# Fitting a helical minibinder to a charged surface

A surface that mixes exposed hydrophobic side chains with lysines and glutamates poses a chemical problem. A binder must cover the nonpolar patches while leaving nearby charges either solvated or paired. Here the surface belongs to the Protein NO VEIN C-terminal domain-containing protein of Macrococcus caseolyticus, and the binder is a 70-residue design with two helices.

Target sequence, possibly one domain of the protein: MRLDALGILDNAVIPDKKRVVTIIEGTPSSRVPGEFSRRSPYKRNYIKDTIVNLKTGFSGEQLVMDYEVKRLKKSGYAERIEHVSLTDDSLGYDLLSFEEDGRYRYIEVKTTKFNISSSGSYYISANELKCAQNKNYWIYYVVDVESDNPKLYLMKNPFKDKQIHLEPISYKVNFKL

Starting binder: SRRRLIRRLIKAEIALPQMFARLRESAEEAKDPNESDDDRSIRRIRDELTERFVAKAEAAIPEVIRELNA

Structure prediction before any mutation:
């Protein structure tokens, strides 16, 4: 069965026209993050919501890919970028990219459709935190991804920054019988 | 986990093919005649990377299906 024939898939989220992307180095201004971490508990169609979220994430990843190609064109590393999360989502990062001197830059992309100006939140996994401890790890935070002027925040290893607040959400329980 | 495999399947079979198809249509429909030589070079590199990623994602689909059915 083809899901596109059922009208489940919405229009492409990928921009098909020129956009101006605002690049911001560093974390957005801090505020109490818990006030902005709310989620809706239910949606009417879990599969449709999953597809929409995957398309939003991909749109952010493409925006980042475009930026990285532009950033690395003169250094000669642009053609070597890998979009690794397409085939292995257990690595803790989405893109394997480069510093201009050829060292690896490990990039995790977080994306929202919403415009934020003073604070934001995103979810991270244990693999992402482990990756941040051991690698030249970056969070690229894409804001307002469907607009004509998205913002891209370049956050180098932000988990060592005391302005970042980590809120546990769930725990895996292991036991032996 | 089974939820992770199901999400991977939805991504590989549905979301990515449609996003890649839209990218290809957009590239064919609306080339900017005022595009600079530098911008054209960047677009060419991005297009080549996208084609490589599509091929990798499509090649992974059979293994995701086998894992889901195991």
């Amino acid at each position: 069965m083809r899901l596109d024939a059922l009208g489940i898939l919405d229009n492409a989220v990928i921009p098909d026209k020129k956009r101006v992307v605002t690049i911001i180095e560093g974390t957005p201004s801090s505020r109490v993050p818990g006030e902005f971490s709310r989620r809706s508990p239910y949606k009417r169609n879990y599969i449709k919501d999953t597809i929409v979220n995957l398309k939003t994430g991909f749109s952010g990843e493409q925006l980042v890919m475009d930026y990285e190609v532009k950033r690395l064109k003169k250094s000669g590393y642009a053609e070597r970028i890998e979009h690794v999360s397409l085939t292995d989502d257990s690595l803790g990062y989405d893109l394997l990219s480069f510093e201009e001197d050829g060292r690896y830059r490990y990039i995790e992309v977080k994306t929202t459709k919403f415009n934020i100006s003073s604070s934001g939140s995103y979810y991270i996994s244990a693999n992402e935190l482990k990756c941040a401890q051991n690698k030249n790890y970056w969070i690229y935070y894409v804001v307002d991804v469907e607009s004509d002027n998205p913002k891209l925040y370049l956050m180098k290893n932000p988990f060592k920054d005391k302005q970042i607040h980590l809120e546990p959400i769930s725990y895996k329980v292991n036991f032996k019988l | 986990s089974r939820r992770r495999l199901i999400r991977r399947l939805i991504k590989a079979e549905i979301a990515l093919p449609q996003m890649f198809a839209r990218l290809r249509e957009s590239a064919e429909e609306a080339k900017d005649p005022n595009e600079s030589d530098d911008d054209r070079s960047i677009r060419r590199i991005r297009d080549e990377l996208t084609e490589r990623f599509v091929a990798k994602a499509e090649a992974a689909i059979p293994e995701v299906i086998r894992e889901l059915n195991a």

All structures, and all verdicts on whether binding strengthens, weakens or holds, are computed rather than measured. Each trial mutates the reference, meaning the best design so far. Mutations come in groups, so explanations are inferences. Target residues are labelled as such; all others are the binder's.

## Trial 1: Arg7Met, Ile42Trp, Leu49Arg

In helix 1, Arg7 grazes target Tyr46, Thr50 and Leu54. In helix 2, Ile42 rests against target Lys70 and Lys73, and Leu49 against target Glu79. Predicted binding is weaker, and the variant cannot be placed reliably. Tryptophan's bulk or arginine's charge may fit poorly where aliphatic side chains sat.

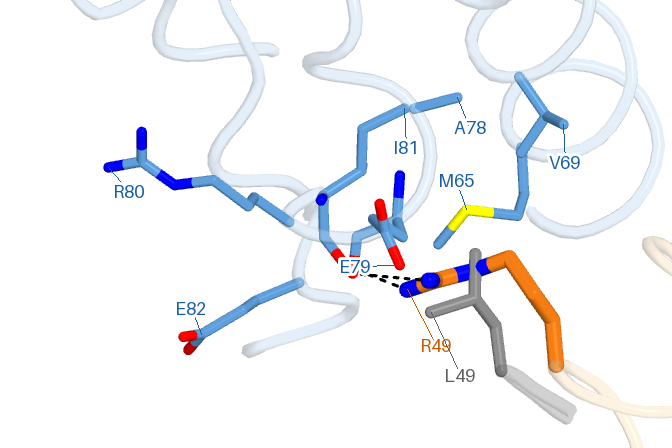
Leu49Arg near target Met65, Glu79 and Ile81, with the old side chain gray, the new one orange and target residues blue. Throughout, dashed lines are the polar contacts of just the one model drawn; the description keeps to bonds found in a majority of the models.

## Trial 2: Gln18Lys, Arg44Gln, Arg52Leu

Gln18 touches target Leu9 and hydrogen-bonds to target Lys55. Arg52 bonds to the backbone of target Glu79 and Ile81, while Arg44 has no lasting partner. The variant comes out far behind in the prediction, with no dependable pose. Leucine cannot replace arginine's hydrogen bonds, and Lys18 may repel target Lys55.

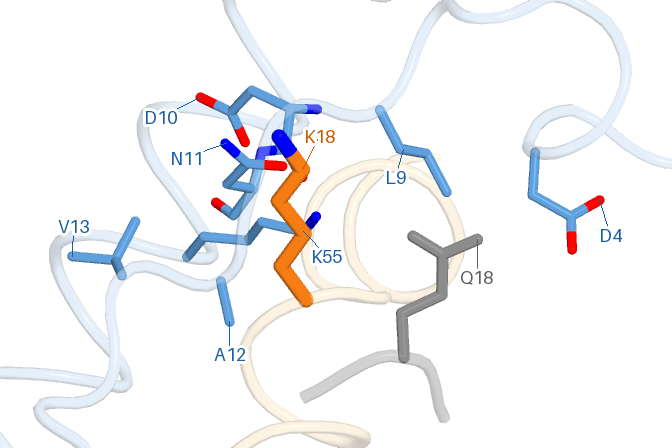
Gln18Lys laid onto the reference pose, near target Leu9 and Lys55.

## Trial 3: Lys11Arg, Ile45Val, Leu49Ala, Ala57Asn

Lys11 lies against target Leu54 and bonds to the backbone of target Ser85. Ile45 covers target Val69, Ala78 and Glu79, Leu49 meets that same glutamate, and Ala57 brushes target Thr87. The modelled interaction gets much weaker, and its geometry is uncertain. Shortening both Ile45 and Leu49 plausibly strips packing from helix 2.

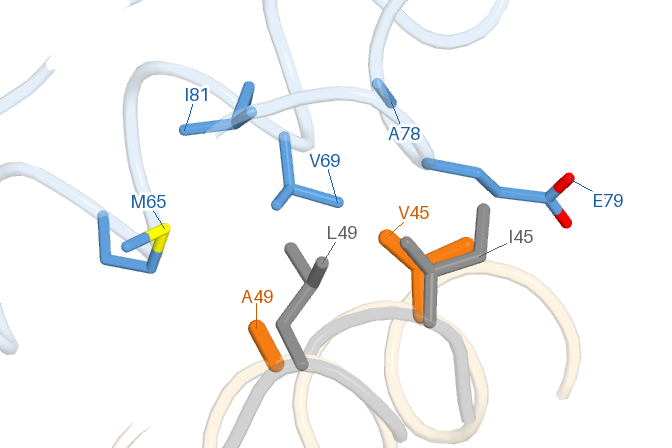
Ile45Val and Leu49Ala laid onto the reference pose, near target Val69, Ala78 and Glu79.

## Trial 4: Leu16Asn, Phe53Met, Lys56Ala

Leu16 contacts target Phe58 and Leu86, and Phe53 sits among target Met65, Glu82, His83 and Leu86. Lys56 forms a salt bridge with target Glu82. This design is far inferior by the score and lacks a trustworthy pose. Losing leucine's nonpolar surface along with the charge pair could explain it.

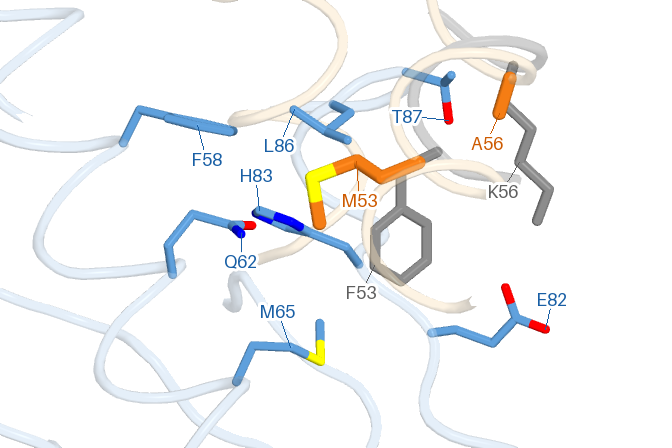
Phe53Met and Lys56Ala laid onto the reference pose, near target Glu82, His83 and Leu86.

## Trial 5: Ile10His, Lys11Asn, Arg22Val

Ile10 meets target Thr50 and Ile51, Lys11 reaches target Leu54 and Ser85, and Arg22 touches target Ala12. Predicted binding is much weaker, with no clear placement. Asparagine lacks lysine's reach and charge, which may contribute.

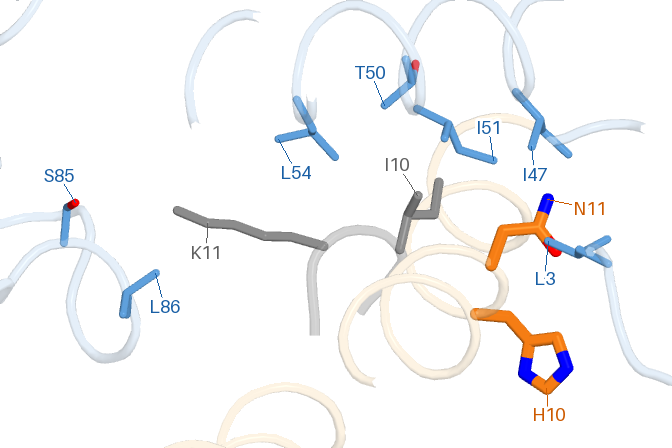
Lys11Asn and Ile10His laid onto the reference pose, near target Ile51, Leu54 and Ser85.

## Trial 6: Ala15Ser, Gln18Arg, Lys56Glu

Ala15 sits against target Leu54, Gln18 bonds to target Lys55, and Lys56 pairs with target Glu82. The prediction puts this variant far behind. No reliable structure emerges, but repulsion is a reasonable suspect: Arg18 would face a lysine and Glu56 a glutamate.

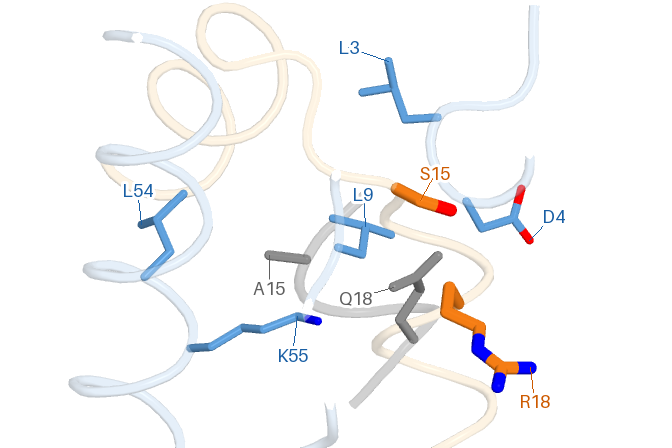
Gln18Arg and Ala15Ser laid onto the reference pose, near target Leu54 and Lys55.

## Trial 7: Ile10Pro, Arg22Asn, Ile42Val

Ile10 contacts target Thr50 and Ile51, Arg22 target Ala12, and Ile42 target Lys70 and Lys73. The modelled interaction gets far weaker, leaving the pose unresolved. Proline has no backbone amide hydrogen and probably disturbs helix 1.

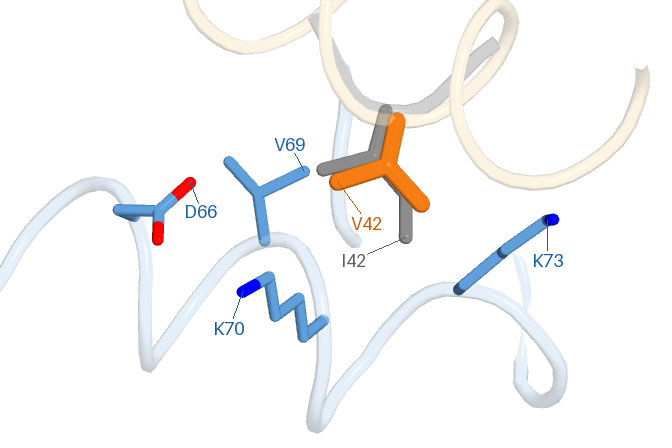
Ile42Val near target Val69, Lys70 and Lys73.

## Trial 8: Phe20Gln, Leu23Ala, Asp32Arg

Phe20 and Leu23 both lean on target Phe58, and Leu23 also meets target Ile14 and Gln62. Asp32, in the loop, has no consistent contact. Predicted binding is much stronger, and this variant becomes the reference.

The binder shifts, leaving Gln20 and Ala23 without stable partners and Arg32 near the like charge of target Lys17. Arg8 now bonds to the backbone of target Thr87, Lys11 leaves target Leu54 for a salt bridge with target Glu61, and Ile10 trades target Thr50 and Ile51 for target Leu3. Removing bulk may let helix 1 settle differently, so a mutation's benefit can appear at other residues.

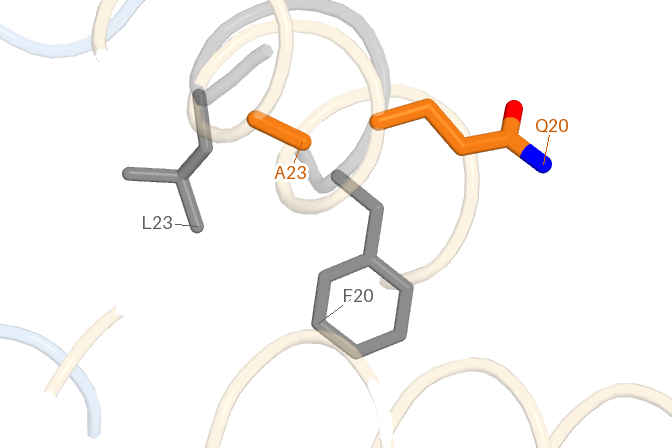
Leu23Ala and Phe20Gln, with the old binder laid onto the new pose and no target residue close enough to draw.

## Trial 9: Ile14Val, Ala15Phe, Phe53Asn

In the shifted pose, Ile14 touches target Ile51, Leu54 and Lys55, Ala15 faces target Phe58, and Phe53 meets target His83 and Leu86. Predicted binding is about the same, so the reference stays. Phe15 spreads across target Leu54, Phe58 and Leu86, while Val14 keeps only target Lys55 and Asn53 only target Leu86. Lys11 loses its salt bridge. Gains and losses may cancel.

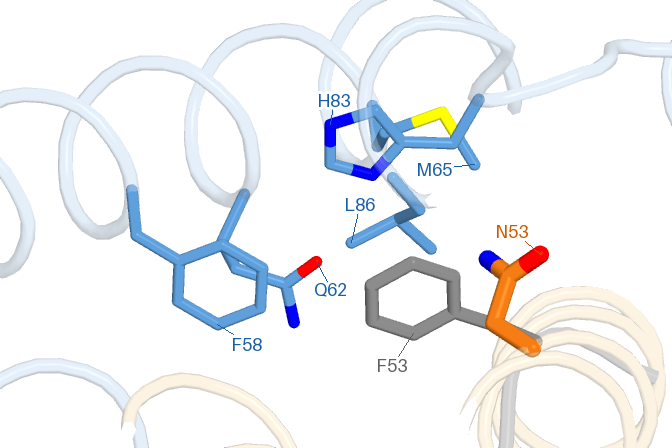
Phe53Asn near target Met65, His83 and Leu86.

## Trial 10: Arg7Ser, Ala12Glu, Pro17Ile

Arg7 lightly touches target Leu54 and Asp89, Ala12 skims target Leu86, and Pro17 has no regular partner. The variant is far inferior by the score and has no dependable pose. Such sparse contacts do not explain the loss, though replacing proline could reshape helix 1.

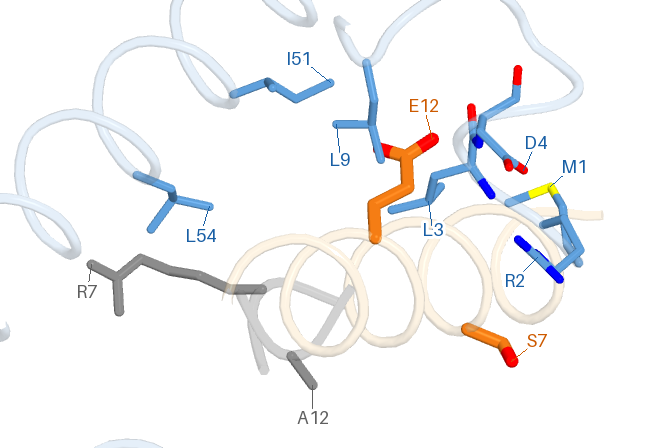
Arg7Ser and Ala12Glu laid onto the reference pose, with target Leu3, Ile51 and Leu54.

## Trial 11: Glu25Tyr, Ile42Gln, Leu49His, Ala57Val

Glu25 contacts target Lys17, Ile42 target Lys70 and Lys73, and Leu49 target Glu79; Ala57 grazes target Leu86. The modelled interaction is essentially unchanged, and the reference is kept.

His49 adds target Met65 and Ile81 and bonds to the backbone of target Ala78. Gln42 keeps isoleucine's partners, Val57 settles on target Leu86, and Tyr25 only brushes the target. Meanwhile Lys11 and Lys56 lose their salt bridges, perhaps offsetting the added packing.

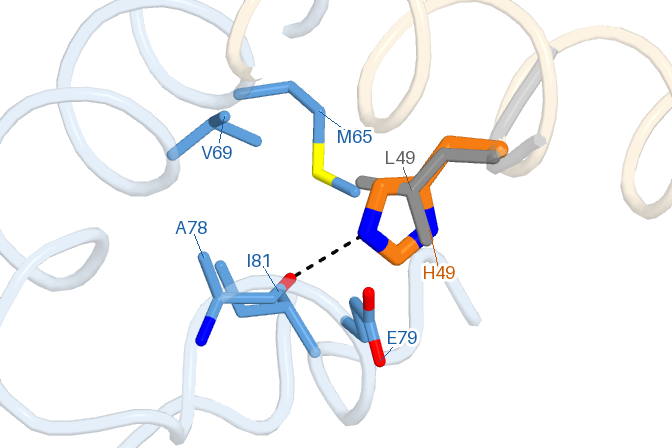
Leu49His near target Met65, Ala78, Glu79 and Ile81.

## Trial 12: Glu13Ala, Arg46Asn, Leu49Met, Arg52Phe

Glu13 touches target Leu3, Arg46 skims target Asp66, and Leu49 meets target Glu79. Arg52 bonds to that glutamate's backbone and pairs with target Glu82. Predicted binding is far weaker.

Ala13 keeps its contact, Asn46 stays marginal, and Met49 reaches target Met65, Val69 and Ile81, but Phe52 holds nothing. As in trial 2, losing arginine's polar interactions is a likely cause.

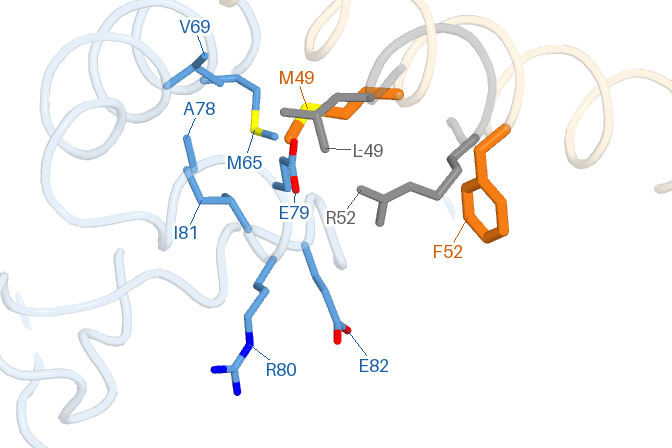
Leu49Met and Arg52Phe near target Met65, Glu79, Ile81 and Glu82.

## Trial 13: Ala15Leu, Ile42Glu, Phe53His

Ala15 faces target Phe58, Ile42 target Lys70 and Lys73, and Phe53 target His83 and Leu86. The variant comes out roughly level in the prediction and is not carried forward. The new residues keep those partners, with Glu42 adding a salt bridge to target Lys73 and His53 a bond to the backbone of target His83. Losing the Lys11 salt bridge and Ile10 packing may balance these gains.

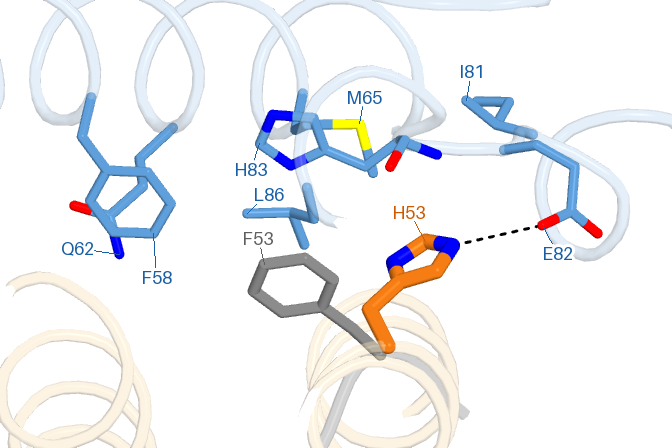
Phe53His near target Glu82, His83 and Leu86.

## Trial 14: Ile14Met, Gln18Met, Ala21Gln

Ile14 lies on target Ile51, Leu54 and Lys55, Gln18 on target Phe58, and Ala21 just reaches target Ile14. The modelled interaction gets stronger, making this the reference.

Both new methionines contact target Lys55 and Phe58, and Met14 also retains target Leu54. Met19 gains target Leu86, while Gln21 has no lasting contact. Flexible nonpolar chains probably suit a patch formed by an aromatic ring and lysine's hydrocarbon stem.

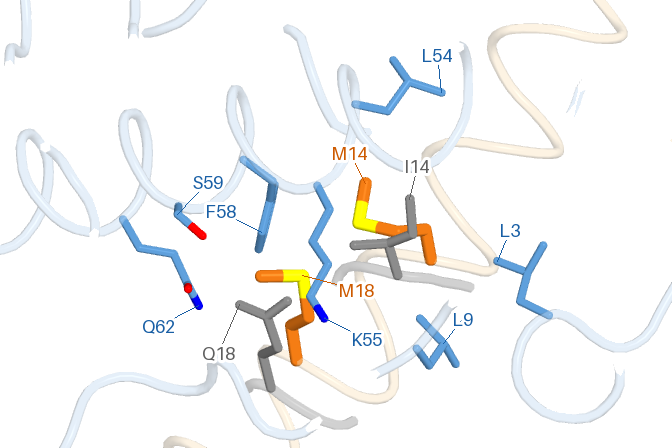
Ile14Met and Gln18Met near target Leu54, Lys55 and Phe58.

## Trial 15: Ala15Tyr, Met18Lys, Phe53Lys, Ala57Gly

Ala15 and Met18 share target Phe58, and Met18 also covers target Lys55. Phe53 contacts target Met65, Glu82, His83 and Leu86, the last shared with Ala57. This variant falls far behind in the prediction.

The binder moves, and Lys11 and Lys56 lose their salt bridges. Tyr15 and Lys18 still touch target Phe58 and Lys53 bonds to target His83, but Gly57 loses contact. Positive charge at position 18 is again suspect, and glycine may loosen helix 2.

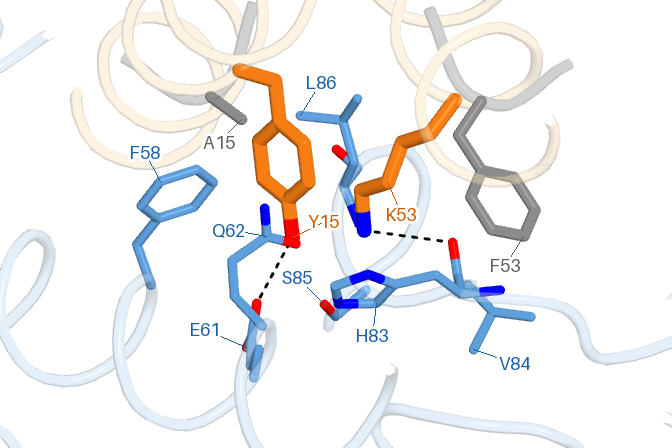
Phe53Lys and Ala15Tyr near target Phe58, His83 and Leu86.

## Trial 16: Ile10Leu, Met14Val, Thr50Ile, Phe53Asp

Ile10 rests on target Leu54, and Met14 on target Leu54, Lys55 and Phe58. Phe53 spans target Met65, Glu82, His83 and Leu86, while Thr50 has no stable partner. The variant is superior by the score and becomes the reference.

Leu10 only grazes the target, Val14 gives up target Phe58, Ile50 stays unengaged, and Asp53 keeps just target Leu86. These thinner contacts do not explain the gain. Helix 1 may seat better, since Met18 now touches target Ser59 and forms a backbone hydrogen bond with target Gln62.

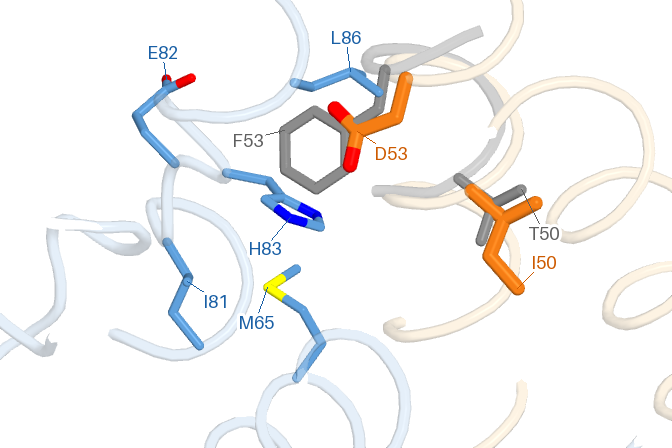
Phe53Asp and Thr50Ile, with target Met65, His83 and Leu86.

## Trial 17: Leu10Gln, Arg32Glu, Arg46Asn

Leu10 brushes target Thr50 and Leu54, and Arg46 target Asp66 and Val69. Arg32 lies against target Lys17 and bonds to its backbone. Predicted binding hardly changes, and the reference stands. Gln10 remains peripheral, Asn46 rests on target Val69, and Glu32 lets go, suggesting that the loop contact is dispensable.

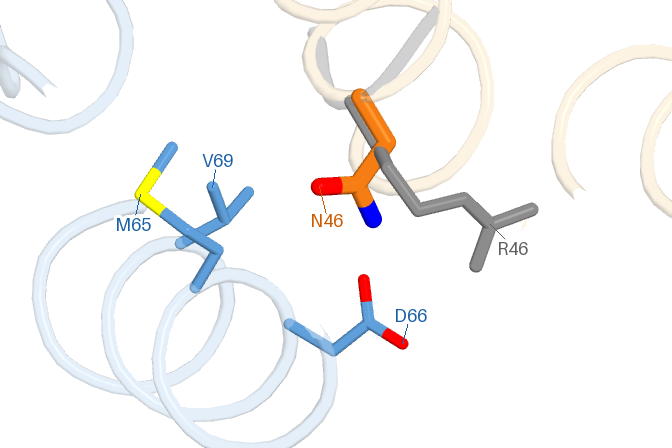
Arg46Asn near target Met65, Asp66 and Val69.

## What this target wants from a binder

The best design is that of trial 16, which builds on trials 8 and 14. It carries Ile10Leu, Ile14Val, Gln18Met, Phe20Gln, Ala21Gln, Leu23Ala, Asp32Arg, Thr50Ile and Phe53Asp. Its predicted binding is far stronger than the starting binder's, and its interface is modelled with confidence.

Final binder: SRRRLIRRLLKAEVALPMMQQRARESAEEAKRPNESDDDRSIRRIRDELIERDVAKAEAAIPEVIRELNA

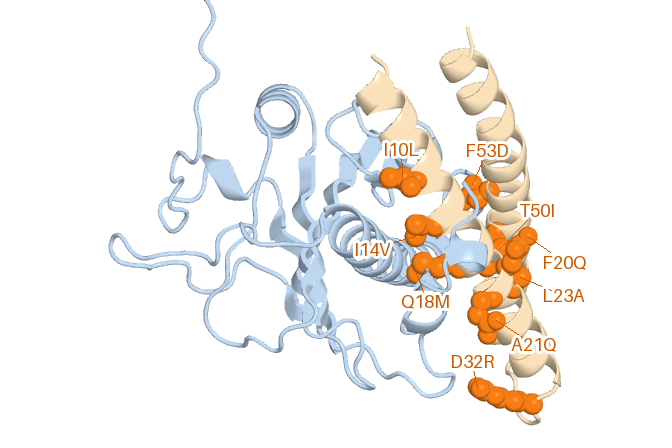
The final complex, with the target pale blue, the binder pale orange and side chains that differ from the start as orange spheres.

The predictions favor a nonpolar face on helix 1, where Val14, Ala15, Met18 and Met19 together cover target Leu54, Lys55, Phe58 and Leu86, with less bulk at positions 20 and 23. On helix 2, Ile42, Ile45 and Leu49 cover target Val69, Lys70, Lys73, Ala78 and Glu79. Positions 42 and 49 accept some polar replacements, and position 53 does not need an aromatic ring.

Around this packing, the predictions favor complementary charges. Arg52 and Lys56 pair with target Glu82, Lys11 with target Glu61, Arg7 with target Asp89, Arg22 with target Asp66, and Asp38 with target Lys73. Arg8 and Arg52 also bond to the target's backbone.

They disfavor designs with positive charge at position 18, a hydrophobic replacement for Arg52, substitutions of Lys11 or Lys56, or a new proline or glycine within a helix. Because no mutation is tested alone, each of these preferences is inferred from combinations.